The binder covers a patch near the N-terminus of a DUF1963 domain-containing protein from Actinomycetes, where a helix lies beside a strand, flanked by loops. The patch mixes hydrophobic side chains with charged ones.

Target sequence: MQPWWQIPLEAAARREHGRDLRVQLEIDLLVYRVPIEVRGRRDPVPVAVYFFARPPYDCWGLPPEEYPRVIADRGRPSPHRMPEDNALCLYYPRSPVGQRWRPELGLLALLDLTRDHLFFEDHWWATGGRRGGVWLGDEQPHGFPRKAA

Starting design, a 65-residue minibinder: MPFFFESAEEARRWFERNGYEVVALYRVAPDADLDDFDPPEPDSAVYQYRHNGEAFIFIIRPRRA

Folding the sequences together gives this model.
Amino acid sequence: MQPWWQIPLEAAARREHGRDLRVQLEIDLLVYRVPIEVRGRRDPVPVAVYFFARPPYDCWGLPPEEYPRVIADRGRPSPHRMPEDNALCLYYPRSPVGQRWRPELGLLALLDLTRDHLFFEDHWWATGGRRGGVWLGDEQPHGFPRKAA
Amino acid sequence: MPFFFESAEEARRWFERNGYEVVALYRVAPDADLDDFDPPEPDSAVYQYRHNGEAFIFIIRPRRA
Repeated sequence: MQPWWQIPLEAAARREHGRDLRVQLEIDLLVYRVPIEVRGRRDPVPVAVYFFARPPYDCWGLPPEEYPRVIADRGRPSPHRMPEDNALCLYYPRSPVGQRWRPELGLLALLDLTRDHLFFEDHWWATGGRRGGVWLGDEQPHGFPRKAA
Repeated sequence: MPFFFESAEEARRWFERNGYEVVALYRVAPDADLDDFDPPEPDSAVYQYRHNGEAFIFIIRPRRA
């Protein structure tokens, strides 16, 4: 049985990326793979978006389809990535619904967040990284924890 | 809810019900690389289906009038 949101989810991304969008379907896993352009990078970045039926990571109370795992490049560990696998921390899952991604917004919107996150991270590294780097994105809407712990 | 088809035939029917045409279907090794399959047209897509040690590659496109 396929989720009701899958066809609407991928429609805009398929129009934008065409045959570059690849899909893997398994009984408990849906993966979208697509190279994306990021400002300042010479080569397209391979991105994989994983929708697990039973995620092996904490979803912070969200249903699995509202917190997919996004892997992009093999970048260095940073405060804007999950420490376990360097997955991108694109939005804070406990933010109000209007400040986070949901399947109804579509895969292309998630890929746009991914592109922006990689650009913000590149800028952060270029401006100092852990030693005073500047993050151009909003910390809460782009997956930063609210707590200073 | 889980994402799945119970068989390759169920997957074919689902694509066809949802406005796609399956233009090719390959039975492949479970570890086959999706990047080895190039869709013939810009509006085509590559889907890999895996179940019980079997894998299939579907090449699909929007149904033409």

Every structure and binding effect here is a computed estimate that experiments would still have to confirm. Mutations are always in the binder, and each mutant is built from and compared with the parent, the best design so far. The starting design has no reliably modelled position on the target, so its residues have no known contacts.

## Mutant 1: W14Y

W14Y puts a smaller aromatic ring in the binder's first helix. Should it be considered a gain-of-binding mutation?

Result: No, predicted binding is neutral. The placement stays uncertain, and the starting design remains the parent.

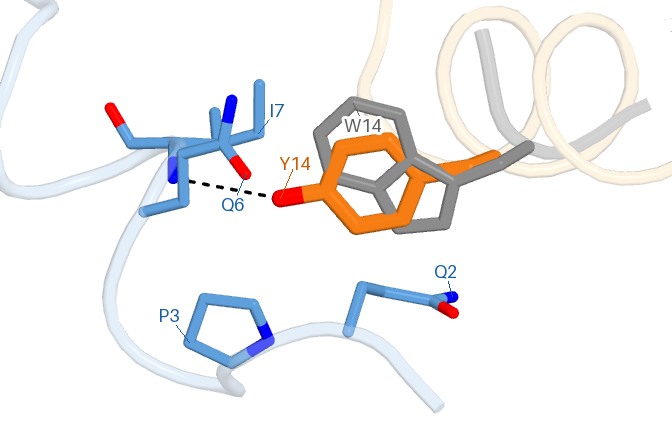
W14Y near target Q2, P3, Q6 and I7, with the old side chain gray, the new one orange and target residues blue. Dashes in these pictures mark polar contacts in a single prediction; the text follows the consensus of the predictions, so the two can differ.

## Mutant 2: F4A, R50E

F4A removes a ring from the N-terminal loop, and R50E reverses a charge on the second strand. Would this mutant be preferred over the parent for engaging the target?

Result: No, the parent is predicted to bind better. Neither design has a trustworthy placement, so contacts cannot explain the loss.

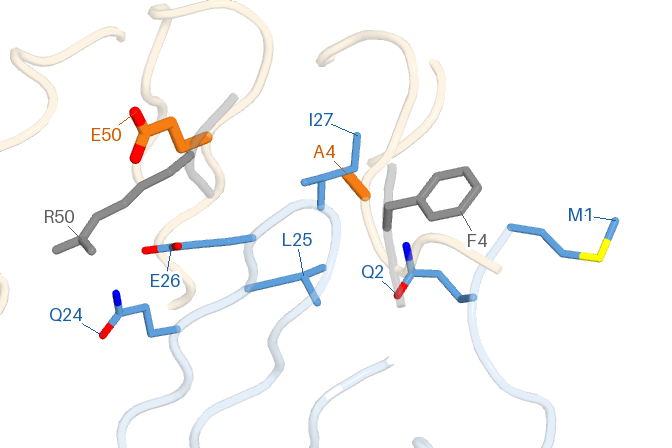
F4A and R50E near target Q2 and Q24 to I27.

## Mutant 3: E10V, Q48R, R50P

E10V removes an acid from the binder's first helix, while Q48R and R50P alter its second strand. Would the mutant bind more weakly than the parent, or more strongly?

Result: More weakly, the prediction says, and its placement is unresolved. Proline lacks the backbone NH used in strand pairing, a possible cause that this combination cannot isolate.

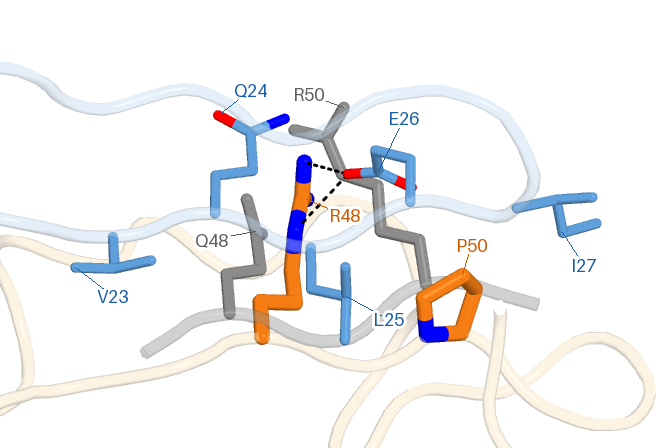
Q48R and R50P beside target V23 to I27.

## Mutant 4: P2M, Y20I, Y47F

P2M loosens the N-terminal loop, and Y20I and Y47F remove hydroxyls from the first and second strands. How does this look for binding?

Result: Poor; predicted binding deteriorates. Lost hydrogen bonding could contribute, but there is no dependable complex in which to check.

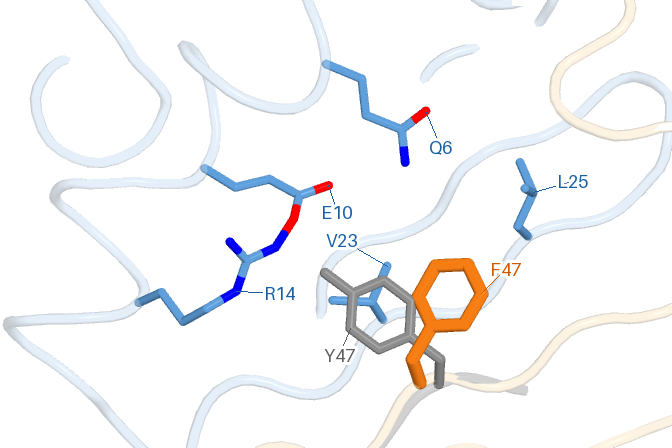
Y47F near target E10, R14, V23 and L25.

## Mutant 5: F3Y, F4R, L34R

These loop mutations add a hydroxyl at position 3 and replace hydrophobic side chains with arginine at 4 and 34. Is this a gain-of-binding mutant?

Result: No, it is predicted to lose binding. The binder still finds no definite position, and blame cannot be assigned to any one change.

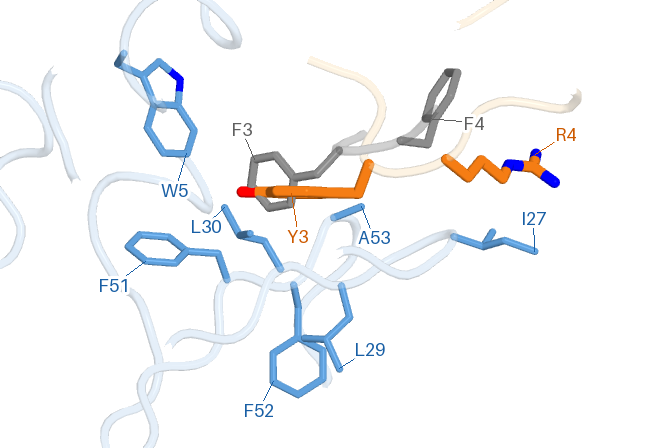
F3Y and F4R near target W5, I27, L29, L30, F51 and F52.

## Mutant 6: F4M, D38S, R50I

F4M keeps a loop position hydrophobic, while D38S in another loop and R50I on the second strand remove opposite charges. Would this mutant be preferred over the parent?

Result: No; neither is predicted to bind better. How it would dock remains unclear.

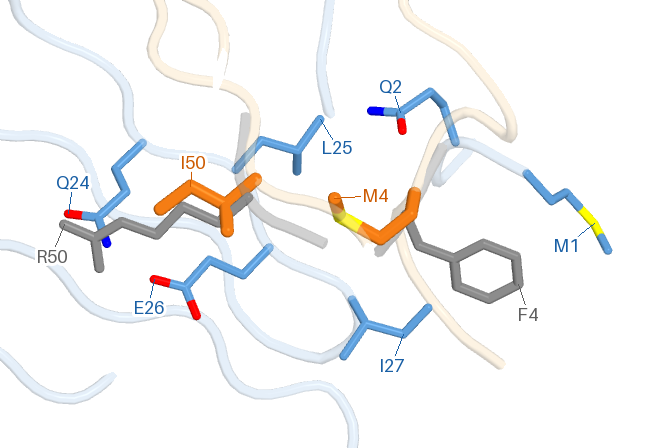
F4M and R50I near target Q2 and Q24 to I27.

## Mutant 7: F4L, F15Y, Y47W

F4L trims the N-terminal loop, while F15Y and Y47W enlarge aromatics in the first helix and second strand. Is binding weaker or stronger?

Result: Probably neither; the computed binding is roughly equal. These exchanges of bulky side chains leave the placement unsettled.

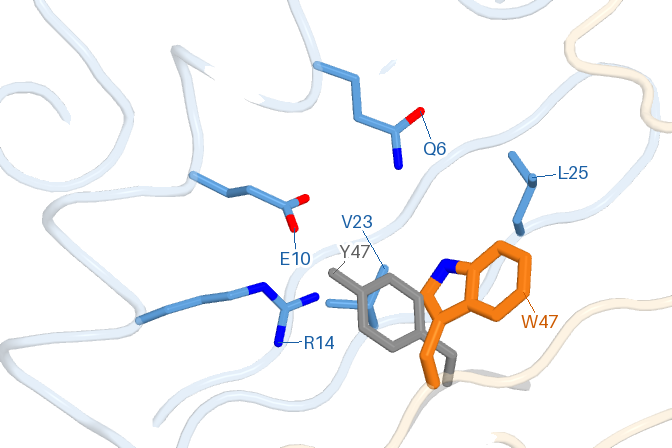
Y47W near target E10, R14, V23 and L25.

## Mutant 8: F5Y, F37M, P39N

All of these lie in loops: F5Y adds a hydroxyl, and F37M and P39N replace rings with more flexible side chains. How does the mutant look for binding?

Result: Unremarkable, with predicted binding unchanged. No reliable interface emerges.

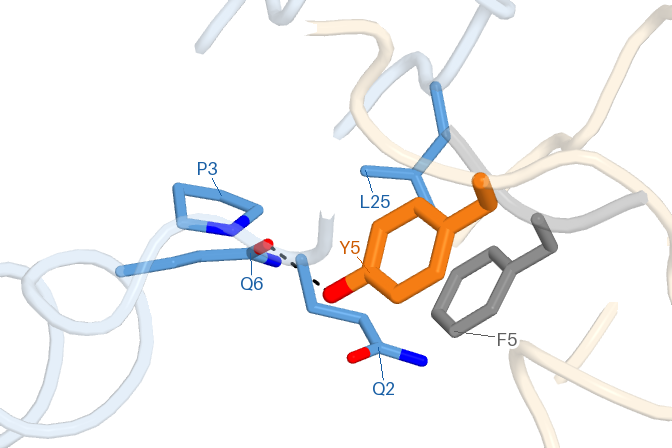
F5Y near target Q2, P3, Q6 and L25.

## Mutant 9: F15W

F15W enlarges an aromatic in the first helix. Should it count as a gain of binding?

Result: No, the predicted effect is neutral. This mutant does take up a definite position, with W15 against target I7. The hydrophobic pairing is sensible, but brings no clear advantage, and the parent stands.

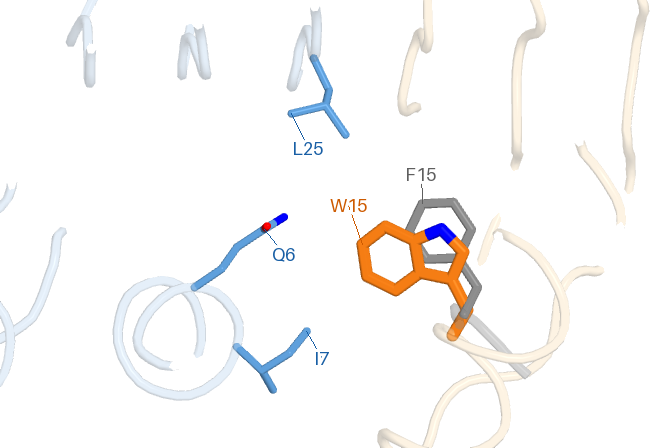
F15W near target Q6, I7 and L25.

## Mutant 10: F37Q, R50L

F37Q makes a loop residue polar, and R50L makes a strand residue hydrophobic. Would this mutant engage the target better than the parent?

Result: No; the prediction favors neither. Q37 makes no lasting contact. Binder L50 rests against target Q24 and E26 and forms a backbone hydrogen bond with target L25, suggesting that the two proteins pair strands here.

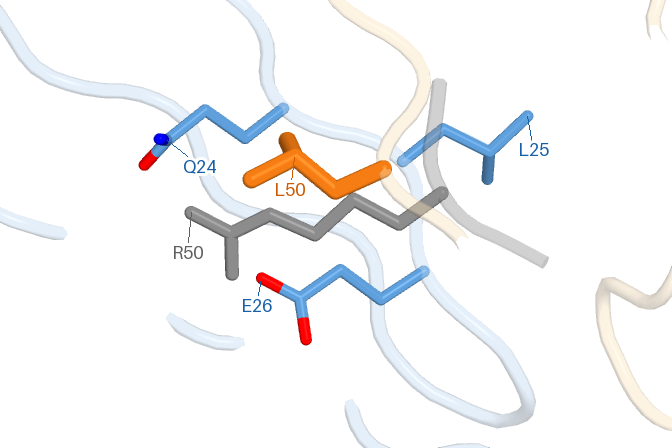
R50L beside target Q24, L25 and E26.

## Mutant 11: D35E, R50K

D35E lengthens an acid in a loop, and R50K keeps the second strand's positive charge. Would binding be weaker or stronger?

Result: Probably neither; the two designs are predicted to be about equal. Binder E35 forms a salt bridge with target R22. Binder K50 forms one with target E26 and bonds to target L25 backbone to backbone. The charges are complementary, but these conservative swaps preserve charges the parent already has.

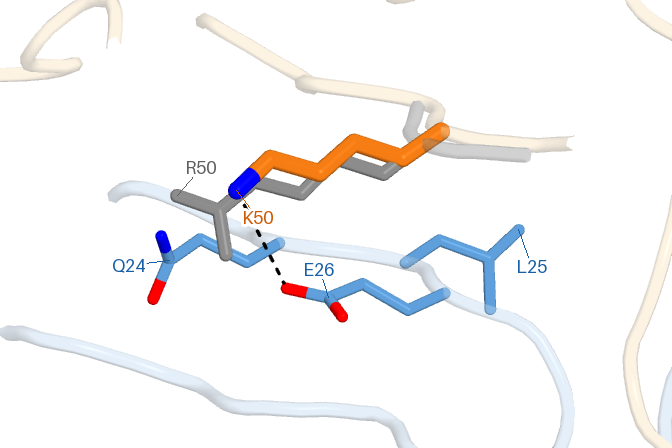
R50K beside target Q24, L25 and E26.

## Mutant 12: F4D, F5Y, L34E

F4D and L34E turn hydrophobic loop residues into acids, and F5Y adds a hydroxyl. What is the outlook for binding?

Result: Poor; modelled binding deteriorates, with no trustworthy placement. F5Y also appears in neutral mutant 8, so suspicion falls more on the acids, though neither is tested alone.

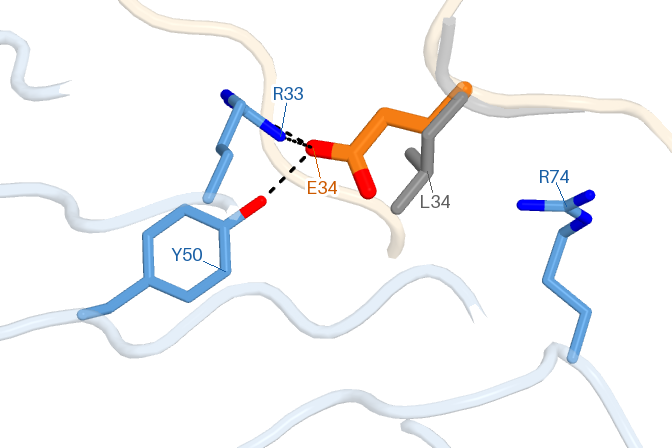
L34E near target R33, Y50 and R74, with the old binder laid onto the new pose.

## Mutant 13: A45T

A45T adds a hydroxyl and a methyl group on the second strand, at a position whose contacts in the parent are unknown. Is this a gain-of-binding mutation?

Result: Yes, it is predicted to gain binding and becomes the parent. Binder T45 lies against target R14 and hydrogen-bonds to it. Threonine can accept a bond from arginine, and its branched shape favors strands, so it may both anchor and stiffen this segment.

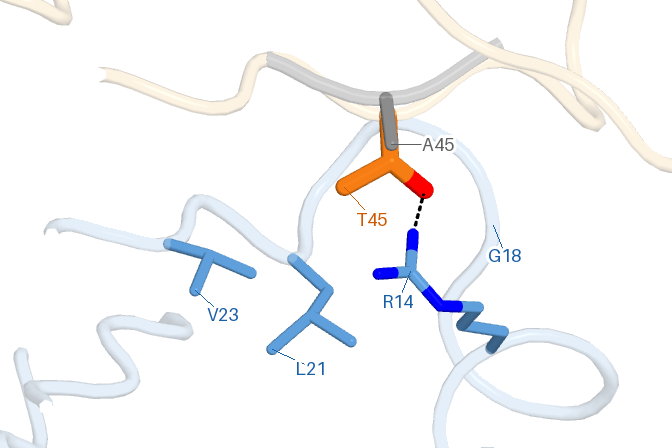
A45T near target R14, G18, L21 and V23.

## Mutant 14: P2G

In the new parent, loop residue P2 only grazes target M1, I27 and D28. Would P2G be preferred for engaging the target?

Result: No; neither is expected to bind better, so the parent stays. G2 merely brushes the target's N-terminus and I27. Elsewhere, binder Y47 gains packing and a hydrogen bond with target R14, while binder F5 leaves target L25. Position 2 appears peripheral.

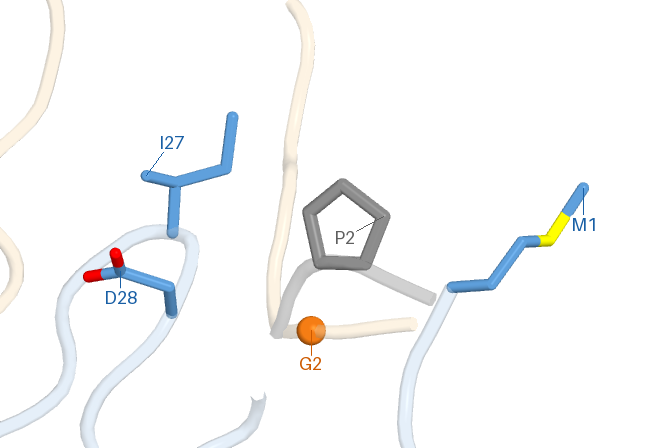
P2G near target M1, I27 and D28.

## Mutant 15: L34I, Y49N

Loop residue L34 lies against target R22 and Q24, with its backbone hydrogen-bonded to R22. Y49, on the second strand, leans on target L25. Would L34I with Y49N bind more weakly or more strongly?

Result: More strongly, according to the prediction, and both mutations are carried forward. I34 keeps the same contacts, while N49 scarcely reaches L25. Binder F15 and T45 now rest on target I7 and L21, respectively, and binder F3 gains a backbone hydrogen bond to target Q2. Binder Q48 loses its packing with target Q24. The binder may be seating itself better overall, but neither mutation can be credited alone.

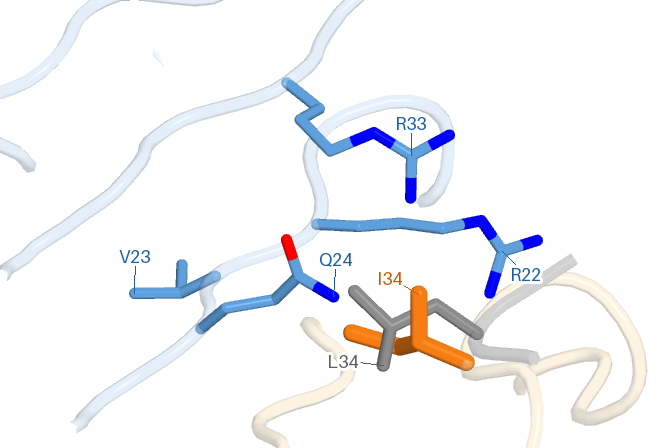
L34I near target R22, V23, Q24 and R33.

## Mutant 16: F4A, S44A

Binder F4 rests on target E26 and I27, with a backbone hydrogen bond to target Q2. Loop residue S44 just skims target G18 and R19. How do F4A and S44A look for binding?

Result: Promising: predicted binding improves, and this becomes the parent. A4 still touches target E26 and now bonds to it backbone to backbone, while A44 does likewise with the backbone of target R19. Binder P39 trades packing on R19 for a backbone hydrogen bond, V46 gains contact with target R22, and T45 leaves target L21.

Smaller side chains may let the backbones approach at both ends of the target strand, though their contributions are not separated. F4A also appears in the weaker mutant 2, so belonging to a losing combination does not rule a mutation out.

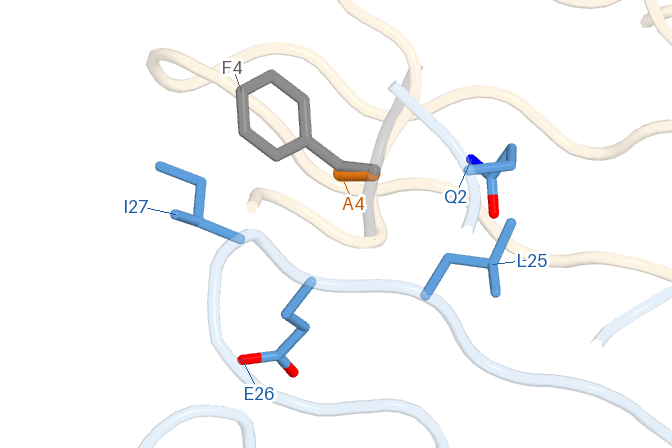
F4A beside target Q2, L25, E26 and I27.

## Mutant 17: P2G, W14Y, E41P

Binder P2 now lies against target I27, W14 covers target Q2, Q6 and I7, and loop residue E41 hardly reaches target R19. Do P2G, W14Y and E41P make a gain-of-binding mutant?

Result: No, predicted binding is neutral, and the parent is kept. G2 and P41 make only glancing contacts, and Y14 keeps Q2 and I7 but loses Q6. Binder P40 gains contact with target R19, and T45 with target G18 and L21. However, target R22 loses its salt bridge with binder D38 and its hydrogen bond with the F37 backbone, and binder I34 leaves target Q24. The new proline may reshape the loop so that gains and losses cancel.

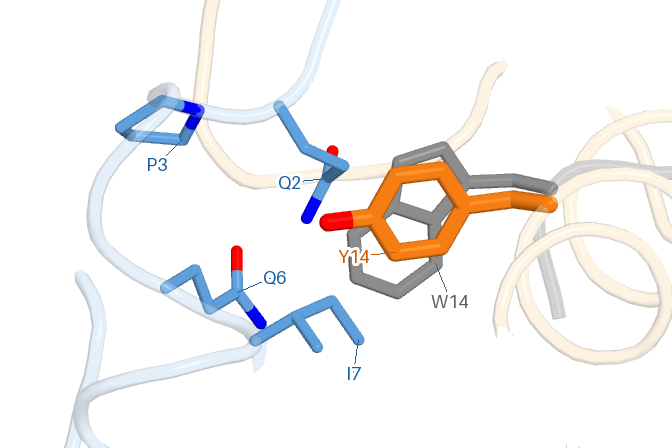
W14Y near target Q2, P3, Q6 and I7.

## Mutant 18: P2G, W14Y, P40A

Again binder P2 touches target I27, and W14 touches target Q2, Q6 and I7. Loop residue P40 hydrogen-bonds to target R19 through its backbone. Would P2G, W14Y and P40A be preferred over the parent?

Result: Yes, this mutant is predicted to bind better, and all its mutations are kept. G2 and Y14 behave much as in mutant 17, and A40 retains the bond to R19. Binder T45 and F58 gain contact with target L21 and L25, respectively, and this time the bonds to target R22 survive. The loop probably explains the difference between the two mutants, but P40A may be helping, E41P may be hurting, or both.

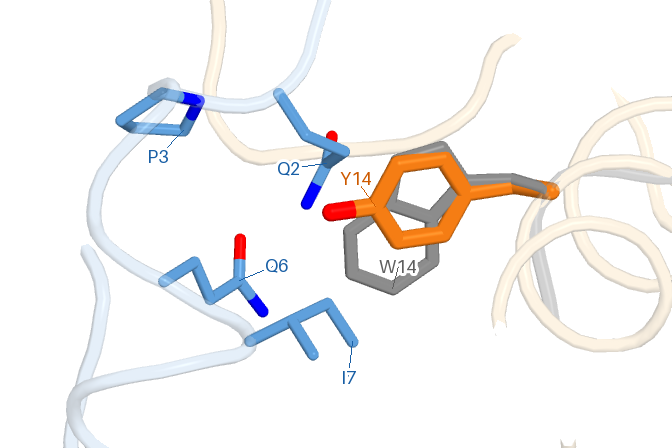
W14Y beside target Q2, P3, Q6 and I7.

## What the target wants

Mutant 18 is the best design, with a confidently modelled interface and far better predicted binding than the start. It carries P2G, F4A, W14Y, L34I, P40A, S44A, A45T and Y49N.

Final sequence: MGFAFESAEEARRYFERNGYEVVALYRVAPDADIDDFDPAEPDATVYQNRHNGEAFIFIIRPRRA

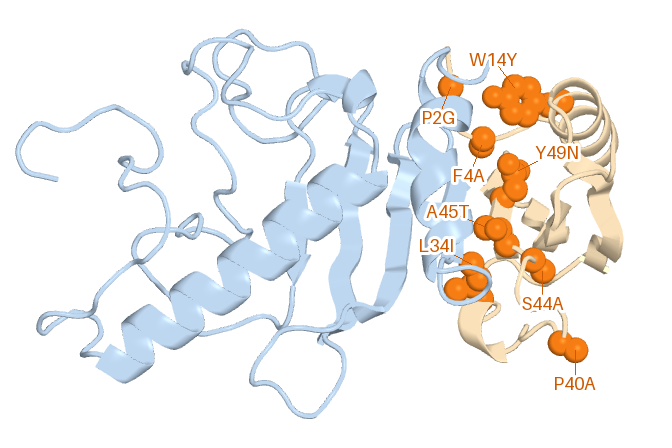
The final complex, with the target pale blue, the binder pale orange and side chains that differ from the start as orange spheres.

The predictions favor a binder that pairs backbones with the target's strand. Binder V46, Q48 and R50 bond to target V23 and L25, while F3 and A4 continue the pairing at target I27 and E26. At the other end, binder P42 and A44 bond to the backbone of target R19. Small side chains at binder positions 4, 40 and 44 fit this arrangement, although each arrives with other mutations.

Hydrophobic side chains cover the target's nonpolar surface. Binder F3 sits in a pocket that includes target P3, W5, L29, L30, F51 and F52. Binder F5 and F58 cover target L25, Y14 and F15 cover target I7, and I34 lies across target R22 and Q24.

Target R14 favors hydroxyl-bearing neighbors. Binder Y20 and Y47 hydrogen-bond to it, with Y47 also bonding to target E10. Binder T45, the only mutation to improve predicted binding on its own, ends up against target R14 and L21. Opposite charges complete the interface, with binder D38 facing target R22 and binder R50 facing target E26.

The predictions argue against proline or an acid at binder position 50, charges at 4 and 34, and removing the hydroxyls at 20 and 47. Those warnings all come from combined mutations in poorly placed complexes, so they remain tentative.